Scientist: The target is a bacterial DUF2384 domain-containing protein, with this sequence: MAPMSRIDLVKHGVPPEALGLLAADMGITREQLYVTLGVPRATMERKVRQHRRLNQDESERVVGVARLVGQVEQMVRDSGDPDGFDAARWTASWLQRSLPALGGARPGELMDTAEGREIVSGLVAQMQSGAYA

The starting minibinder is: MAEREYTPVDEFIDLILEKLPPEYRERWERFKAEHERPAETEEEEYERILRLFVRFLKAEGVVSPEMRASVALLRIIVRALEALAERERR

Structure prediction before any mutation:
Amino acid sequence: MAPMSRIDLVKHGVPPEALGLLAADMGITREQLYVTLGVPRATMERKVRQHRRLNQDESERVVGVARLVGQVEQMVRDSGDPDGFDAARWTASWLQRSLPALGGARPGELMDTAEGREIVSGLVAQMQSGAYA
Amino acid sequence: MAEREYTPVDEFIDLILEKLPPEYRERWERFKAEHERPAETEEEEYERILRLFVRFLKAEGVVSPEMRASVALLRIIVRALEALAERERR
Repeated sequence: MAPMSRIDLVKHGVPPEALGLLAADMGITREQLYVTLGVPRATMERKVRQHRRLNQDESERVVGVARLVGQVEQMVRDSGDPDGFDAARWTASWLQRSLPALGGARPGELMDTAEGREIVSGLVAQMQSGAYA
Repeated sequence: MAEREYTPVDEFIDLILEKLPPEYRERWERFKAEHERPAETEEEEYERILRLFVRFLKAEGVVSPEMRASVALLRIIVRALEALAERERR
């Protein structure tokens, strides 16, 4: 019932403080995260100052990036990879790589829409299955 | 001020603790008191509290400790909610 728990969090509104935590774990600036999310810096910084929950669209974007990081972590854990792998930092770096599967585009360019996030998630899943080339 | 003290971070923490056995609230308050440090701004304080709460959930086994250095704070939190929801279904 993961979809139910995610829906509740998104409808309720993610605390804006999660943006700083996510960016720090990914080894990027909040500004870089905002670009990946496709959200305006001024709006997000105002919400932090005013202690206002992210709206549903903003929350879906944040949760989508966090889910991708979690997907990478689970993939590595399932493969029995050793300690020391930083899934969050790897994900941040990988989102910036030009991929032939995307015609040279970077996966990070797709993260600002729900459909794009599903495409990127599918690419990660193919890496685990070994079906990708 | 009481009005400023109840923020989305506080609300989020209350949502999680409400779904845990009641003894977890006291455990959280003790954990917070033992690890909390003064913050320079109110915004930094709430970010620190949220980060500390994630550490608490990991320490209590609510969230897998093997989820290392996860930037997936919200993913960790979603996993915690899923574990609690499974308890409710049983």

Colleague: All structures and binding outcomes here are computed predictions, not laboratory measurements.

Scientist: What does A to M at position 72 do to the binder?

Colleague: The mutant is inferior by the score, so the starting design stays as the current lead. The site is in helix 4, but neither version docks reliably, so there are no contacts to explain the difference.

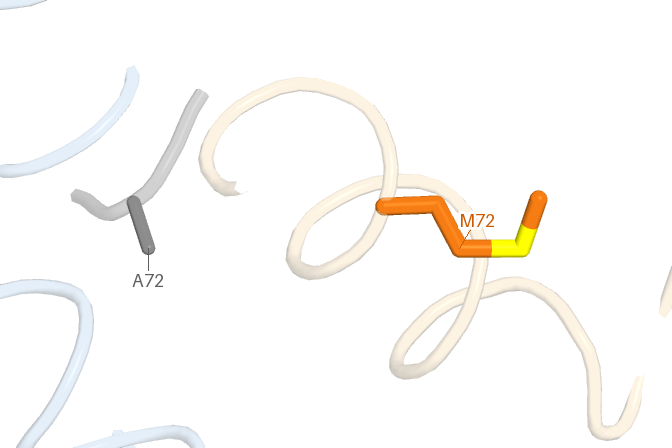
A to M at binder position 72, with the old binder overlaid on the new pose, the old side chain gray and the new orange; target residues, blue in close-ups, are too distant to appear. Here and below, any dashes link polar atoms that lie close in one sampled model; the discussion ignores those that don't recur across predictions.

Scientist: And Y to L at position 46, together with R to S at position 68?

Colleague: The modelled interface improves, and this becomes the current lead. The binder now has a well-defined placement. Its L46, in helix 3, rests against target E17 and H51, while its loop residue S68 forms hydrogen bonds with target E73, including one through backbone. Smaller side chains may let the surfaces meet, but neither substitution can be credited alone.

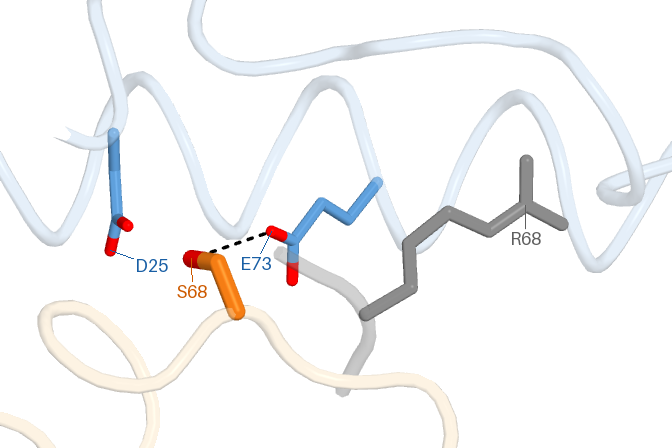
R to S at binder position 68, with target D25 and E73, and the old binder overlaid on the new pose.

Scientist: How about I to F at position 49?

Colleague: Predicted binding is unchanged, and I49 stays. Neither side chain at this helix 3 site keeps a lasting contact with the target, which probably explains why the ring adds nothing.

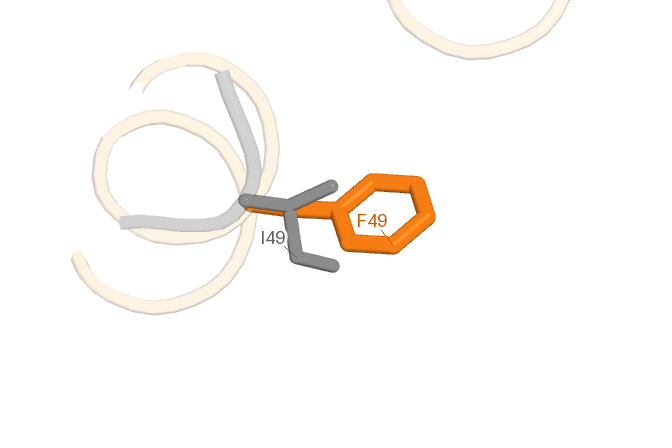
I to F at binder position 49, with no target residue near enough to show.

Scientist: What comes of E to D at position 66?

Colleague: It is predicted to be neutral and is not kept. Either acid in this binder loop only grazes target R77, so shortening the side chain while keeping its charge seems to disturb little.

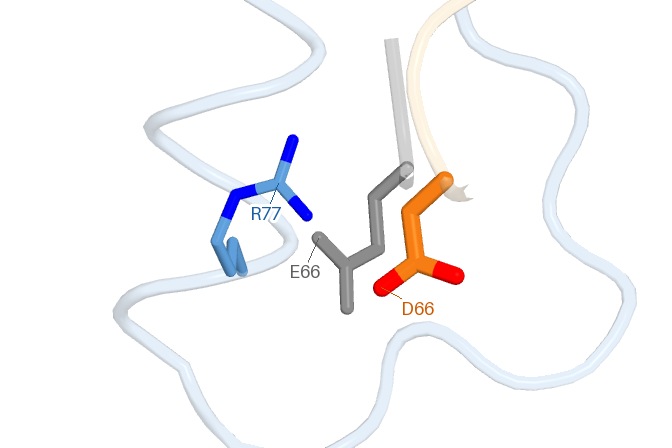
E to D at binder position 66, with target R77.

Scientist: And L to M at position 15?

Colleague: That is predicted to be tolerated, with no gain, so the current lead stands. One hydrophobic side chain replaces another in helix 1, and neither engages the target consistently.

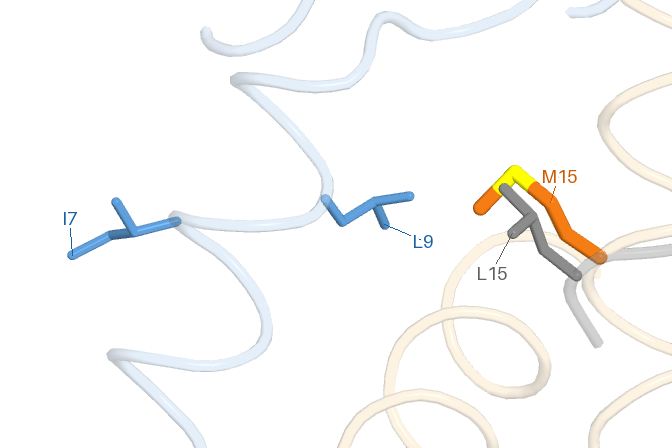
L to M at binder position 15, with target I7 and L9.

Scientist: What about K to M at position 19 plus L to V at position 50?

Colleague: Predicted binding is reduced, and both are dropped. Binder K19, in helix 1, has no stable target contact, whereas L50, in helix 3, lies against target E17 and L21. The mutant's placement is uncertain. Valine may be too short to fill the leucine's space, though the pairing leaves the cause open.

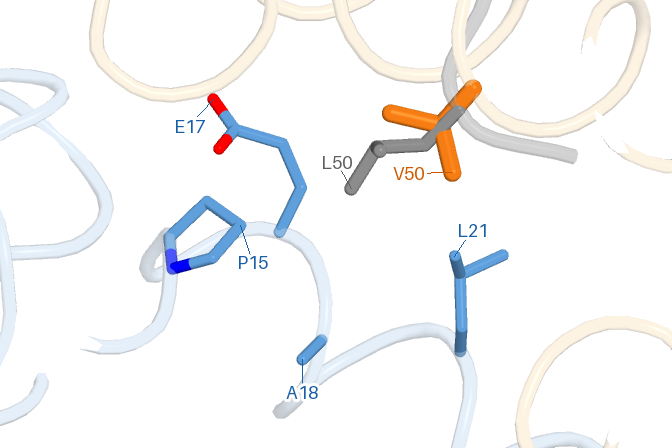
L to V at binder position 50, with target P15, E17, A18 and L21.

Scientist: How does L to I at position 74 fare?

Colleague: It is about level by the score, so L74 remains. Leucine in helix 4 touches target A66, and isoleucine reaches target V63 as well. This hydrophobic patch appears to accept either shape.

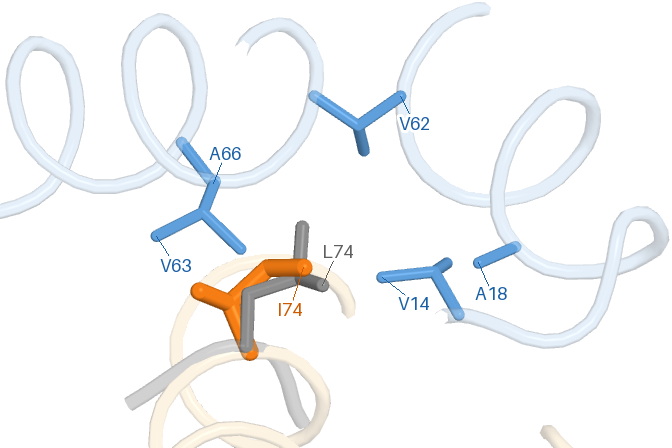
L to I at binder position 74, with target V14, A18, V62, V63 and A66.

Scientist: And S to E at position 70?

Colleague: That is predicted to be severely damaging and is discarded. Binder S70, in helix 4, nestles against target L21 and L22 and hydrogen-bonds to target D25, partly through backbone. With glutamate, no dependable docking emerges. A longer, negative side chain would plausibly crowd the leucines and repel the aspartate.

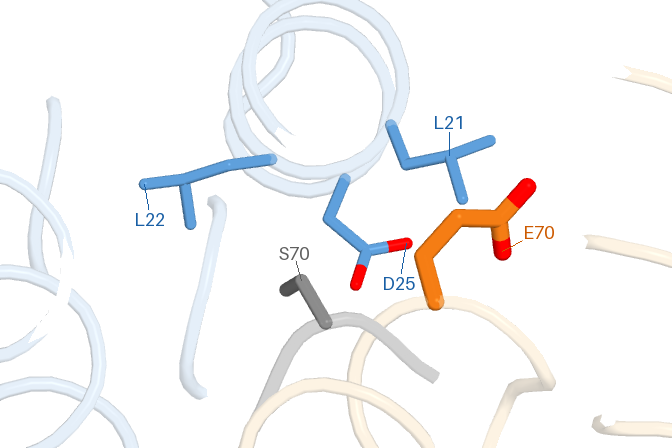
S to E at binder position 70, with target L21, L22 and D25.

Scientist: What of S to N at position 70, combined with R to D at position 87?

Colleague: The modelled interface deteriorates, and neither is retained. The binder again lacks a reliable placement. Its R87, farther along helix 4, has no persistent target contact, so suspicion falls on losing the serine. Even uncharged asparagine may be too large there, but the charge reversal could also contribute.

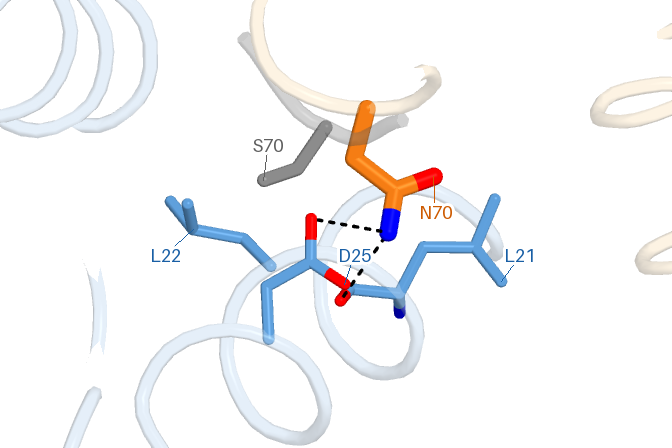
S to N at binder position 70, with target L21, L22 and D25.

Scientist: What happens with A to D at position 69?

Colleague: Predicted binding is greatly improved, making this the current lead. The local contacts don't explain it: binder A69, in helix 4, has a backbone hydrogen bond to target D25, which the new aspartate merely brushes. Elsewhere, binder R51 gains a hydrogen bond to the backbone of target L21, binder E66 settles against target R77, and binder I77 leaves target L9. The benefit may come from a shift in how the binder sits.

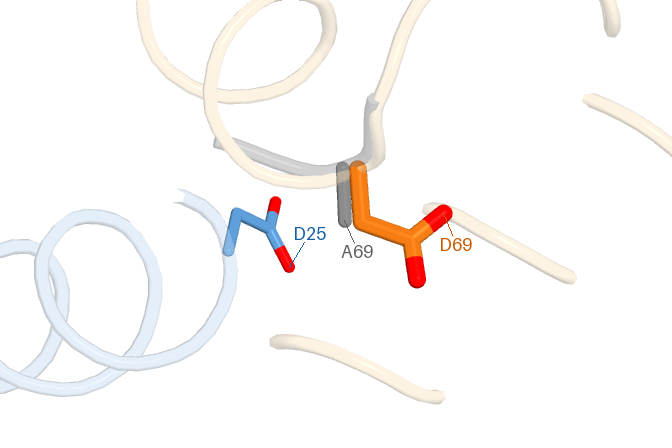
A to D at binder position 69, with target D25.

Scientist: And E to V at position 47 with E to K at position 82?

Colleague: This mutant is far inferior by the score and is set aside. In helix 3, binder E47 spans target E17, G20 and L21, while valine reaches only E17. In helix 4, the faint contact of binder E82 with target M4 disappears with lysine. Binder P8 gains contact with target R52. Lost packing at position 47 is a plausible cause, but the two effects cannot be separated.

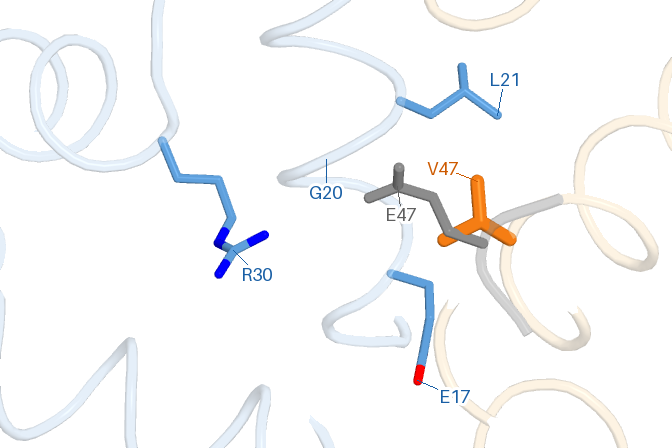
E to V at binder position 47, with target E17, G20, L21 and R30.

Scientist: How about P to M at position 8?

Colleague: It is predicted to be strongly deleterious, so proline stays. Binder P8, in helix 1, fits against target P15, H51 and R53, whereas the mutant has no trustworthy pose. The compact, rigid ring may provide a fit and a backbone shape that flexible methionine cannot.

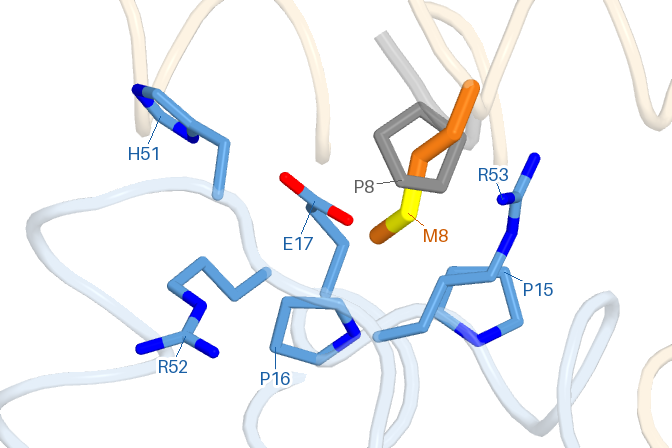
P to M at binder position 8, with target P15, P16, E17, H51, R52 and R53.

Scientist: What does R to L at position 51 do?

Colleague: The modelled interface deteriorates sharply, and arginine is kept. From helix 3, binder R51 leans on target L21, hydrogen-bonds to its backbone and forms a salt bridge with target D25. Leucine preserves only the packing, and binder E66 also loses its packing against target R77. A new hydrogen bond from binder S68 to target D25 and a contact from binder L73 to target L21 don't compensate. A positive charge seems useful near this acidic spot.

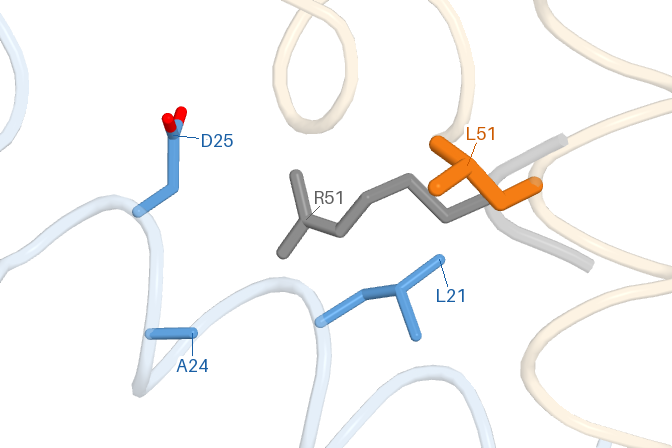
R to L at binder position 51, with target L21, A24 and D25.

Scientist: And D to N at position 69?

Colleague: Predicted binding is greatly reduced, so D69 stays. Both side chains only skim target D25, but binder R51 loses its hydrogen bond to target L21 and its salt bridge with target D25, and binder T7 parts from target H51. Since aspartate outperforms both alanine and the similarly shaped asparagine, its charge probably matters, perhaps by positioning nearby side chains.

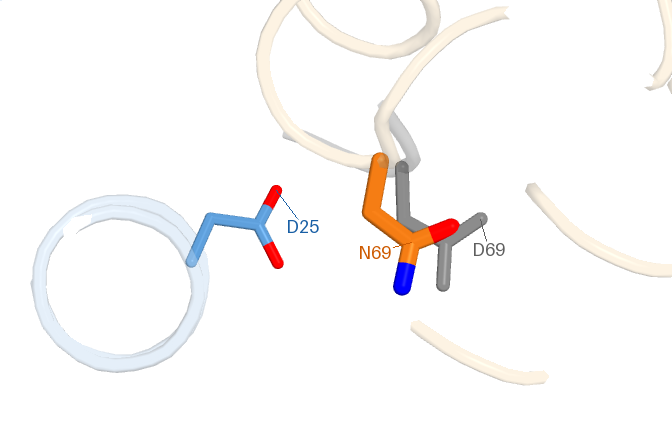
D to N at binder position 69, with target D25.

Scientist: What about L to H at position 46?

Colleague: That is predicted to be damaging and is not adopted. Histidine keeps leucine's contacts with target E17 and H51 and adds a hydrogen bond to the latter, while binder P8 picks up target R52. The contacts don't account for the decline. Possibly, taking a polar ring out of water costs more than the bond repays.

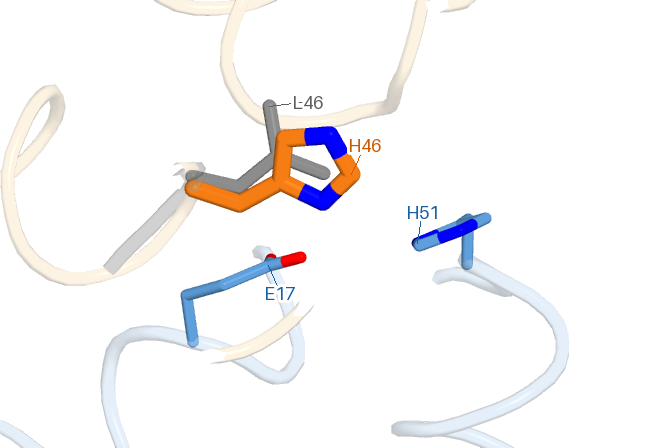
L to H at binder position 46, with target E17 and H51.

Scientist: How does I to Y at position 77 fare?

Colleague: It is predicted to be highly advantageous, and the mutant becomes the current lead. Like isoleucine, this helix 4 tyrosine lies against target V14, but it also hydrogen-bonds to the backbone of target H12. A ring with a polar tip likely suits a hydrophobic patch bordered by exposed backbone. Binder P8 and V9 gain contacts with target R52 and P15, respectively, and binder E42 gains a hydrogen bond to target H51. Meanwhile, binder L73 leaves target A18, and binder R51 loses its hydrogen bond and salt bridge, so those links appear dispensable in this arrangement.

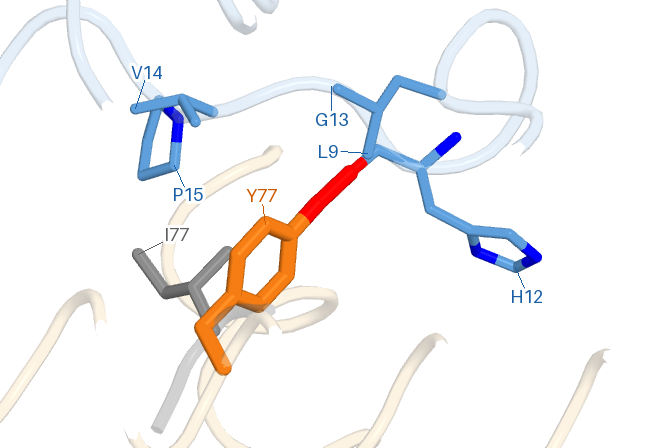
I to Y at binder position 77, with target L9, H12, G13, V14 and P15.

Scientist: And E to W at position 47?

Colleague: The mutant is inferior by the score, so glutamate remains. Binder E47 now covers target G20 and L21 and forms a salt bridge with target R30; tryptophan retains only G20. Binder D69 gains contact with target L21, but binder L50 loses it, and binder L81 separates from target I7. Both tryptophan and valine lack glutamate's charge and slender reach, which may be what this site needs.

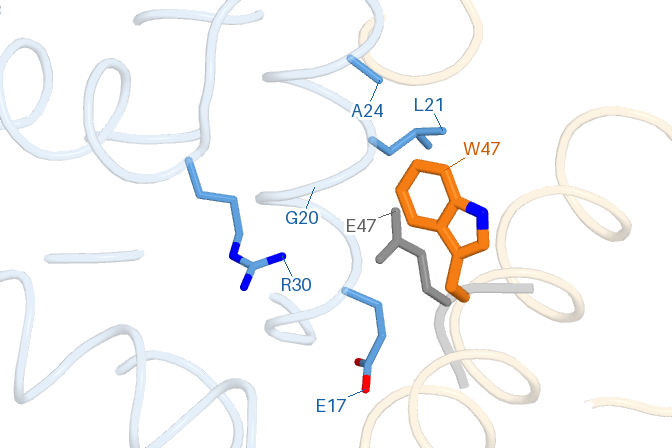
E to W at binder position 47, with target E17, G20, L21, A24 and R30.

Scientist: Which design is best overall?

Colleague: The one carrying Y to L at position 46, R to S at position 68, A to D at position 69 and I to Y at position 77. It is far superior to the start by the score, with a confidently predicted interface. Its sequence is: MAEREYTPVDEFIDLILEKLPPEYRERWERFKAEHERPAETEEEELERILRLFVRFLKAEGVVSPEMSDSVALLRIYVRALEALAERERR

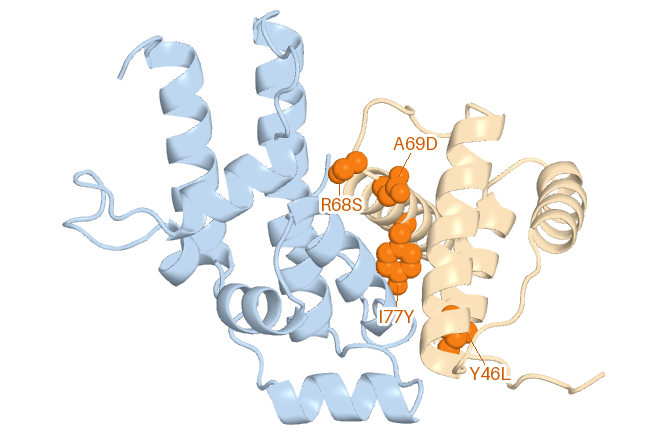
The whole final complex, with the target pale blue, the binder pale orange and side chains that differ from the start as orange spheres.

Scientist: So what does this target want from a binder?

Colleague: The predictions favor hydrophobic packing edged by well-placed polar groups. Binder L50 covers target A18 and L21, while binder V71, L74, V78 and L81 line a largely nonpolar surface that includes target I7, L9, V14, V63, A66 and V69. At binder position 77, tyrosine both packs and reaches the backbone of target H12. Around target H51, the binder does best with rigid proline at position 8 and nonpolar leucine at 46.

Near target D25 and E73, the predictions favor small serines at binder positions 68 and 70, with aspartate at 69 and arginine at 51, though the last two may act indirectly. Binder glutamates 11, 47 and 66 pair with target R53, R30 and R77, respectively.

They argue against enlarging binder S70, putting methionine at 8, histidine at 46 or tryptophan at 47, and removing the charge at 51 or 69. Valine at 47 or 50 is also suspect, though each appears only in a double mutant. Conservative swaps at 66 and 74, or hydrophobic swaps without steady target contact at 15 and 49, are predicted to change little.